Designing a minibinder against a DUF1488 domain-containing protein

The target, a DUF1488 domain-containing protein from Burkholderiaceae: MPDFAPSVSADESRINFRLSQAIGFTQCVITRETLEVHFWLSPRADASRMLKVFADGRDRIVAVAERRMRTRPGPLIRLASNDFTARC

The starting design, a minibinder of 93 residues: SSFKKSSYKEFKKEGGNPEELGDELDNILDYLDDVVEELEEKYGLSPESIKKIRKVVVKFLMKLSKMSKEARAEFKEEMRKKILALIKHLAKN

Co-folded model of the target and the binder:
Amino acid sequence: MPDFAPSVSADESRINFRLSQAIGFTQCVITRETLEVHFWLSPRADASRMLKVFADGRDRIVAVAERRMRTRPGPLIRLASNDFTARC
Amino acid sequence: SSFKKSSYKEFKKEGGNPEELGDELDNILDYLDDVVEELEEKYGLSPESIKKIRKVVVKFLMKLSKMSKEARAEFKEEMRKKILALIKHLAKN
Repeated sequence: MPDFAPSVSADESRINFRLSQAIGFTQCVITRETLEVHFWLSPRADASRMLKVFADGRDRIVAVAERRMRTRPGPLIRLASNDFTARC
Repeated sequence: SSFKKSSYKEFKKEGGNPEELGDELDNILDYLDDVVEELEEKYGLSPESIKKIRKVVVKFLMKLSKMSKEARAEFKEEMRKKILALIKHLAKN
């Protein structure tokens, strides 16, 4: 379970998480801005609240990350606000 | 924070069950508490405007609490857009 545990960056600008695949893992990040714009994260939220908001939105975040992997694979998938505007 | 507390109280008064929403209720109200506080400080939202915002928020929370988990994700996005549009409109004067 530690391999899938999300973590907040030291500057609180993003959350790092892993996406489980049939073979191996893909490293992912989601920006604080994305959480604020699309997931109800308070602009003044601390790291604990960021994790709470991430957990609440996990299914949608994972679905978007999986879509990104299919269209533009790479060693790091960075989810930004634009990734959530096309097919919310 | 007065907007979160008053909205929570009104939600319960209208028959809402905070346990049904759990973390979603806290996340939504924390977000709106900060947004309302910031815009009140910058633009001087009137008490009447804050009351209008609260009524709309509670109405949406009541609807949200009666939805399945699957339906809530899309509704929360529409809810956020409409509430922010209302706040932006009221903050302009």

The site took in the target's helical residues Glu36 to His38, the loop from Phe39 to Arg44, and a helical stretch bearing Arg49, Lys52, Val53, Asp56 and Arg60. The binder approached it with its second helix (including positions 23 to 40) and its fourth (including positions 73 to 84). All structures here were computed, so every effect on binding is a prediction rather than a measurement. Each round modified the current lead, the best design up to that point, and was compared with it.

Round 1. With alanine in place of Glu77, the binder was predicted to hold the target about as firmly. The glutamate, on the fourth helix, had formed a salt bridge with the target's Arg60, which alanine cannot do. The bridge may have been dispensable, but the variant could not be placed reliably on the target, leaving that reading uncertain. The starting design remained the lead.

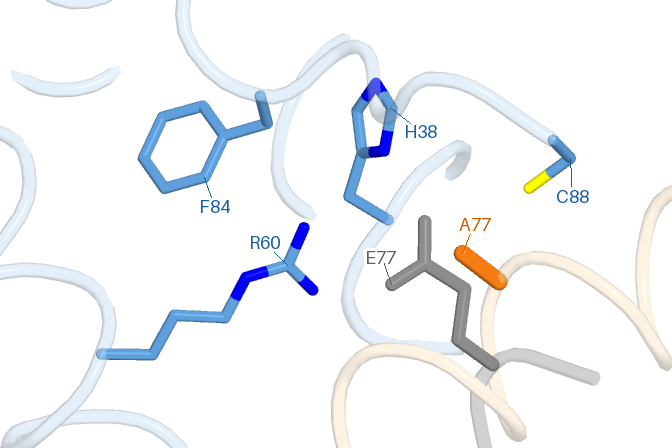
Alanine in place of Glu77 near the target's His38, Arg60 and Phe84, with the old side chain gray, the new one orange and target residues blue. Throughout, dashed lines are the polar contacts of just the one model drawn; the text counts only contacts that most of the models share.

Round 2. The complex bearing tyrosine in place of Ile28, tryptophan in place of Asp30 and tyrosine in place of Lys76 was likely looser than the lead's. Ile28 had rested against the target's Trp40, Asp30 had paired with its Arg49, and Lys76 had bridged to its Asp56 while making a backbone hydrogen bond with Trp40. Lost charge pairs or crowding by the rings could be responsible, but no dependable pose emerged. The substitutions were dropped.

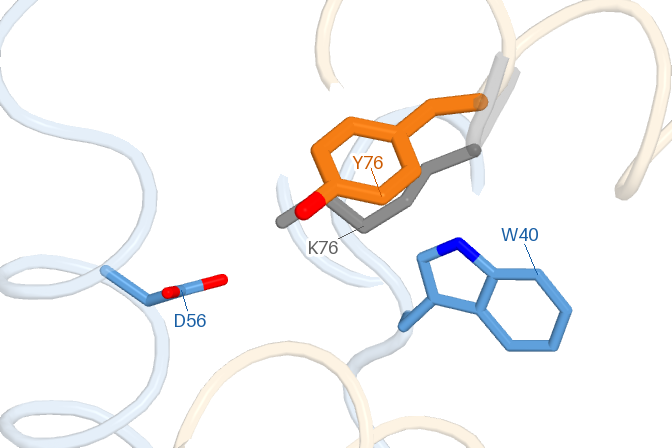
Tyrosine in place of Lys76, overlaid on the earlier design's pose, with the target's Trp40 and Asp56.

Round 3. For the variant with serine in place of Glu24, the predicted strength of binding grew. The glutamate, on the second helix, had held its negative charge close to that of the target's Asp56. The small, neutral serine hydrogen-bonded to that aspartate instead. Relief of the repulsion was the probable benefit, and this variant became the lead.

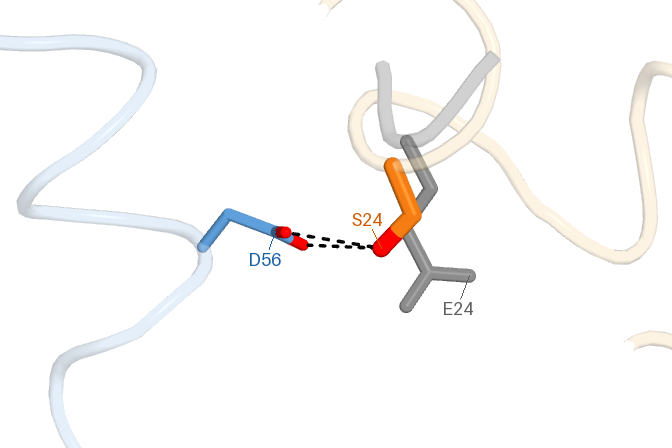
Serine in place of Glu24, with the target's Asp56.

Round 4. With tyrosine in place of Glu77, the modelled binder held the target far more firmly. In the current lead, the glutamate had hydrogen-bonded to the target's His38 and paired with its Arg60. The tyrosine lay against the target's Val37, His38 and Thr85, suggesting that a broad ring covered this surface more profitably than a charged group. The interface also shifted: the binder's Ser24 and Lys76 lost their links to the target's Asp56, while its Asn27 gained one and its Asp23 came unfavorably close. The tyrosine was carried forward.

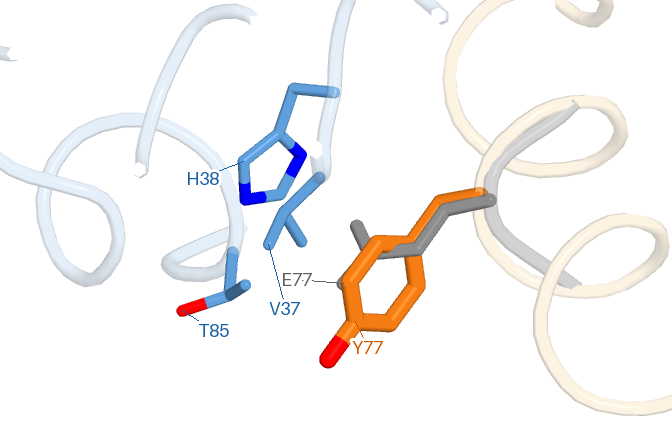
Tyrosine in place of Glu77, with the old binder overlaid on the new pose beside the target's Val37, His38 and Thr85.

Round 5. The complex bearing alanine in place of Asp23, valine in place of Asp34, glycine in place of Ala73 and glutamine in place of Arg80 was likely tighter than the lead's. Ala23 removed the like charge beside the target's Asp56. Val34 exchanged a hydrogen bond to the target's Ser42 for close contact with Ser42 and Pro43, and Gly73 gave up a contact with its Arg60. Arg80 had hydrogen-bonded to the target backbone at Glu36; Gln80, whose amide can both donate and accept, also bonded to it at Phe39 and Trp40. No single substitution could be credited, and all four entered the lead.

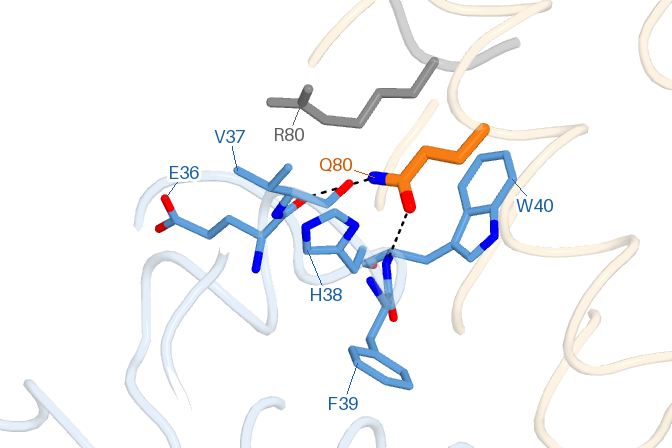
Glutamine in place of Arg80, with the target's Glu36 to Trp40.

Round 6. For the variant with glutamine in place of Tyr31, phenylalanine in place of Leu32 and tyrosine in place of Lys81, predicted binding shrank sharply. Tyr31 had covered the target's Trp40, Leu41 and Ser42, Leu32 had also met Trp40, and Lys81 had lacked a stable partner. Disturbing the nonpolar fit around the tryptophan was a plausible cause, though the variant's position was too uncertain to confirm it. The lead was unchanged.

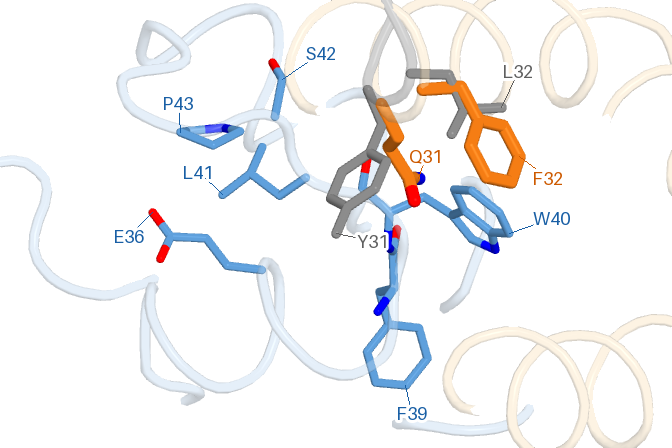
Glutamine in place of Tyr31 and phenylalanine in place of Leu32, overlaid on the earlier pose, with the target's Glu36 and Phe39 to Pro43.

Round 7. With glutamate in place of both Asp26 and Ile28, tyrosine in place of Glu38 and methionine in place of Lys81, the binder was predicted to hold the target far less firmly. Asp26 and Glu38 had formed salt bridges with the target's Arg49 and Arg44, respectively. Ending the latter bridge, or putting a charge where Ile28 had met the target's Trp40, may have been costly. There was no trustworthy pose to distinguish these, and nothing was kept.

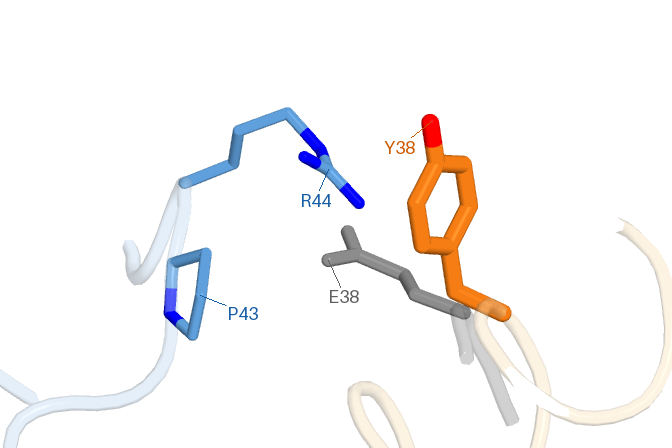
Tyrosine in place of Glu38, overlaid on the earlier pose, with the target's Pro43 and Arg44.

Round 8. The complex bearing glutamine in place of Ile28, alanine in place of Val35, asparagine in place of Glu78 and leucine in place of Ile83 was likely much looser. Val35 had leaned on the target's Pro43, Ile83 had grazed its Trp40, and Glu78 had made no lasting contact. The variant could not be positioned with confidence and was discarded. Tyrosine, glutamate and glutamine at binder position 28 had now all accompanied losses, suggesting that isoleucine suited Trp40, although none was tested alone.

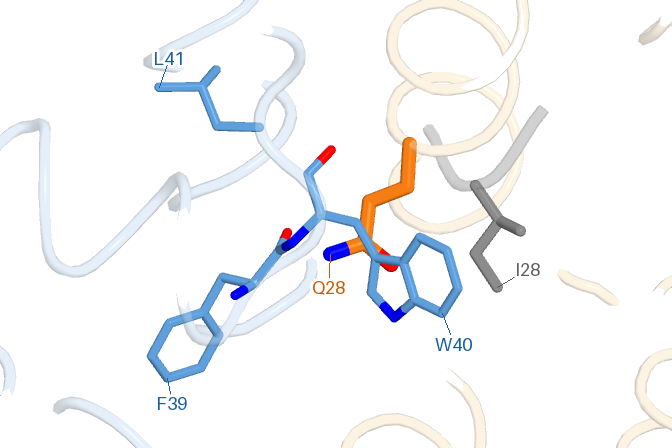
Glutamine in place of Ile28, overlaid on the earlier pose, with the target's Phe39, Trp40 and Leu41.

Round 9. For the variant with glutamine in place of Glu74 and lysine in place of both Gln80 and Leu84, the computed strength of binding shrank. Glu74 had bridged to the target's Arg60 and Arg87, whereas the neutral glutamine only brushed Arg87. Lys80 still hydrogen-bonded to the target backbone, though at Val37 instead of Trp40, and binder position 84 stayed out of steady contact. The lost charge pairs may have contributed. The lead stood.

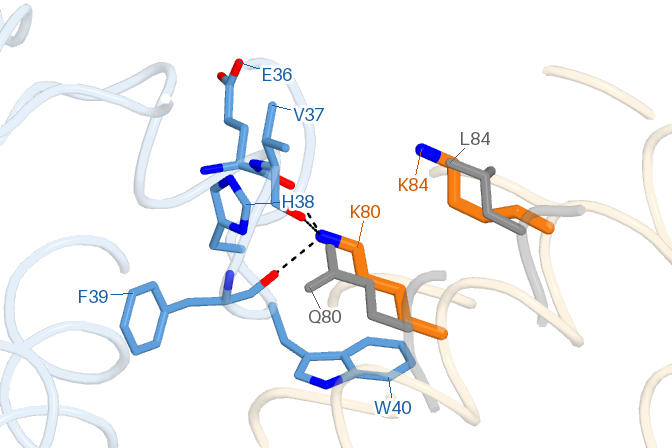
Lysine in place of Gln80 and Leu84, with the target's Glu36 to Trp40.

Round 10. With glutamate in place of Asp30, the modelled binder held the target just as firmly. The longer side chain stayed against the target's Arg49 but lost the salt bridge to it and a hydrogen bond to its Ser42. Elsewhere, the binder's Tyr77 gained a hydrogen bond to the backbone of the target's Phe84, perhaps offsetting this. The substitution was not adopted in this round.

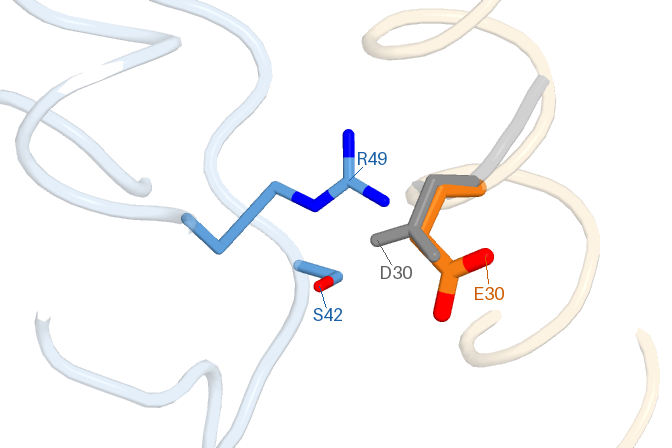
Glutamate in place of Asp30, with the target's Ser42 and Arg49.

Round 11. The complex bearing valine in place of Ala23, methionine in place of Glu38 and valine in place of Tyr77 was likely no different in strength from the lead's. Val23 pressed more closely on the target's Asp56, and Met38 traded the salt bridge with its Arg44 for contact with its Pro43. Val77 only skimmed the target's His38 and Arg60, where tyrosine had lain against His38 and Ala86. The new contacts may have compensated for the missing ring. The lead was retained.

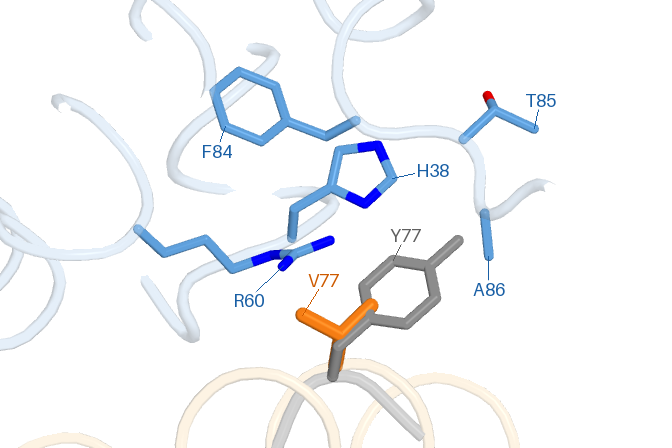
Valine in place of Tyr77, with the target's His38, Arg60 and Phe84 to Ala86.

Round 12. For the variant with valine in place of Glu38, predicted binding weakened. The short, uncharged side chain scarcely reached the target's Arg44, and the salt bridge was lost. The binder's Glu37 and Val34 engaged that arginine instead, apparently without making up the difference. Unlike methionine in the previous round, valine gained no contact with the target's Pro43. Glu38 stayed.

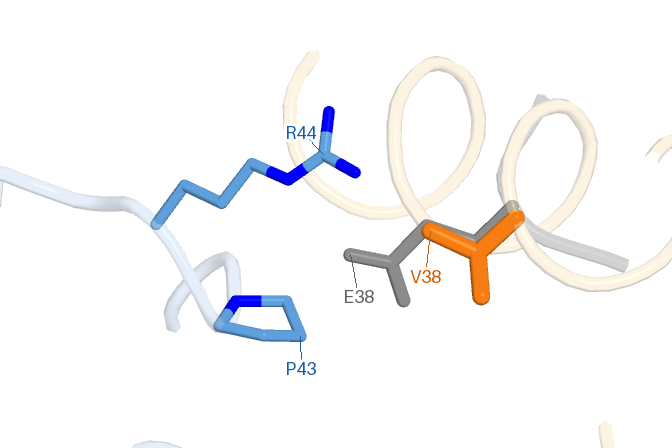
Valine in place of Glu38, with the target's Pro43 and Arg44.

Round 13. With glutamate in place of Asp30, lysine in place of Glu40 and asparagine in place of Met79, the binder was predicted to hold the target more firmly. This time Glu30 kept the salt bridge with the target's Arg49, while binder position 40 had no steady contact before or after. Asn79 gave up the methionine's contact with the target's Trp40, but the binder's Phe60 and Tyr77 now met that ring. Since Glu30 alone had made no difference, the gain presumably needed one or both of the others, perhaps through this repacking. All three entered the lead.

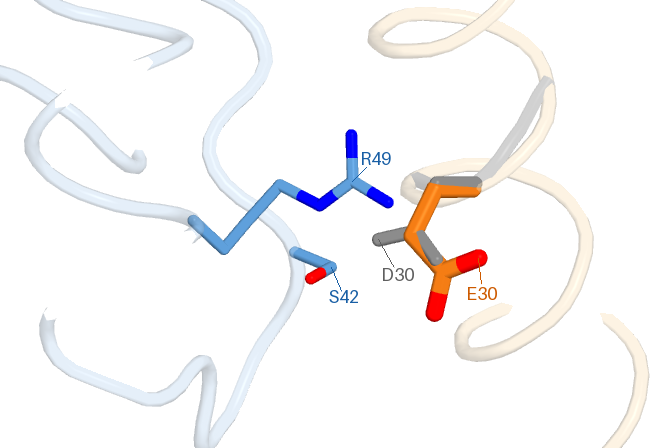
Glutamate in place of Asp30, shown beside the target's Ser42 and Arg49.

Round 14. The complex bearing alanine in place of Ser24 was likely as tight as the lead's. The serine's hydrogen bond to the target's Asp56 disappeared, while the binder's Tyr77 gained one to the same residue. This supported the inference that removing the negative charge at position 24 had mattered more than adding a hydroxyl. Serine was retained.

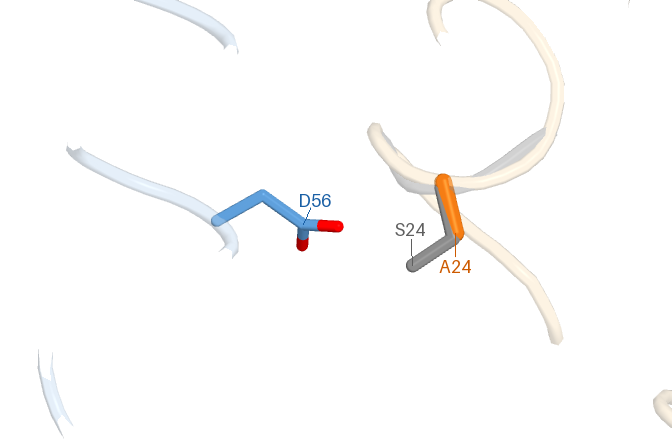
Alanine in place of Ser24, with the target's Asp56.

Round 15. For the variant with phenylalanine in place of Val34, the predicted strength of binding persisted. Valine had sat against the target's Ser42 and Pro43; the ring reached Pro43 and Arg44 instead, and the binder's Tyr31 lost touch with the target's Leu41. Contact seemed to have moved along the loop without net benefit, and the lead stood.

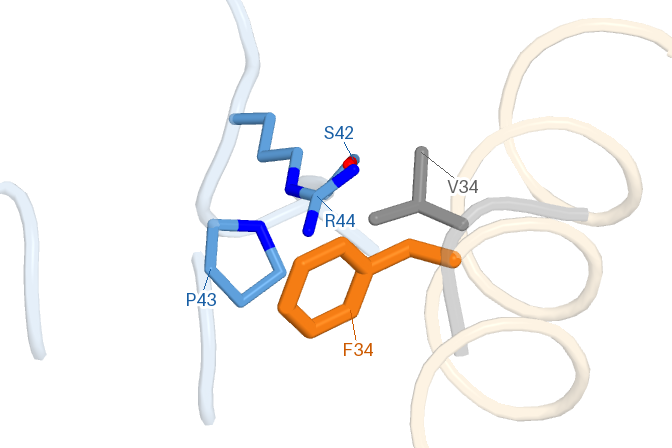
Phenylalanine in place of Val34, with the target's Ser42, Pro43 and Arg44.

Round 16. With tryptophan in place of Val34, the modelled binder held the target about as firmly. This larger ring likewise left the target's Ser42 to lie against Pro43 and Arg44. The position appeared to have room for bulk without rewarding it, so valine stayed.

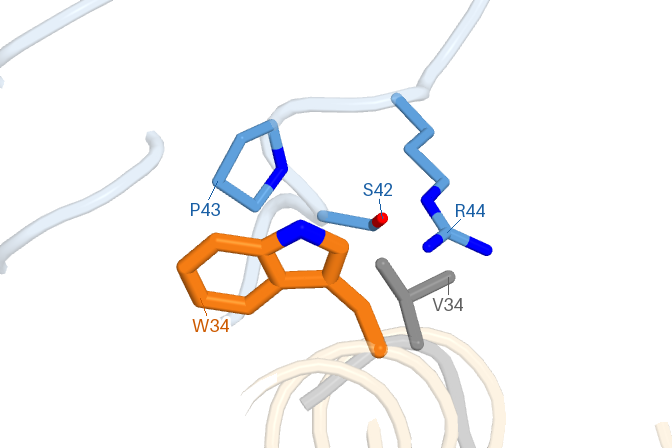
Tryptophan in place of Val34, with the target's Ser42, Pro43 and Arg44.

Round 17. The complex bearing alanine in place of Glu30, proline in place of Glu38, aspartate in place of Glu74 and glutamine in place of Lys76 was likely far looser. Salt bridges to the target's Arg49 and Arg44 vanished, as did Lys76's bridge to its Asp56, and the binder's Leu32 and Tyr77 left the target's Trp40. Proline may also have distorted the second helix. Asp74 paired with the target's Arg60, Gln76 hydrogen-bonded to its backbone, and the binder's Lys69 took up Asp56, but these gains apparently fell short. The variant was discarded.

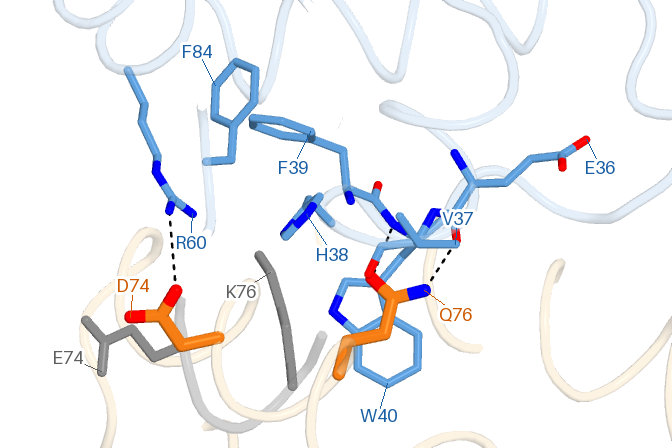
Glutamine in place of Lys76 and aspartate in place of Glu74, with the old binder overlaid on the new pose beside the target's Glu36 to Trp40, Arg60 and Phe84.

The best design overall came from round 13 and also carried the substitutions of rounds 3, 4 and 5. Its interface was modelled with confidence, and it was predicted to bind far more strongly than the starting design.

The final sequence: SSFKKSSYKEFKKEGGNPEELGASLDNILEYLDVVVEELKEKYGLSPESIKKIRKVVVKFLMKLSKMSKEARGEFKYENQKKILALIKHLAKN

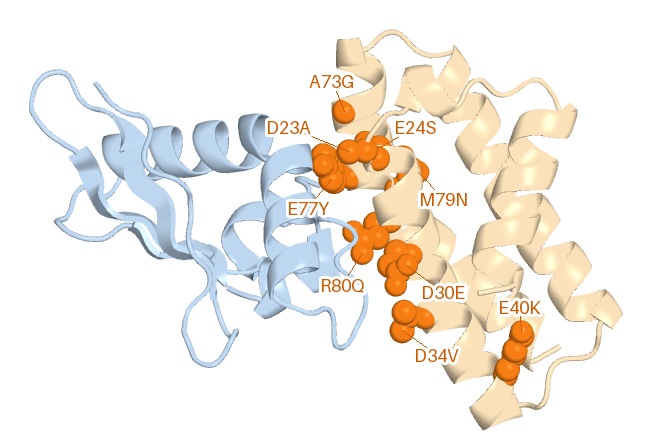
The whole final complex, with the target pale blue, the binder pale orange and side chains that differ from the start as orange spheres.

The predictions favored a binder that enclosed the target's Trp40 with nonpolar and aromatic side chains: Ile28, Tyr31, Leu32, Phe60, Tyr77 and Ile83. Tyrosine at position 77 gave the largest isolated gain and, in the final model, stretched from the target's Phe39 to its Arg60. The binder's Gln80 supplied hydrogen bonds to the target backbone from Glu36 to Trp40, while valine sufficed at position 34, where larger rings added nothing.

Around this center, the predictions favored complementary charge: acids at binder positions 26 and 30 facing the target's Arg49, glutamate at 38 facing its Arg44, and lysine at 76 facing its Asp56. Small neutral residues suited binder positions 23 and 24. The changes to avoid were an acid beside the target's Asp56, a short nonpolar residue at binder position 38 and, on evidence from combined substitutions only, replacing Ile28 or Tyr31 or removing several salt bridges together.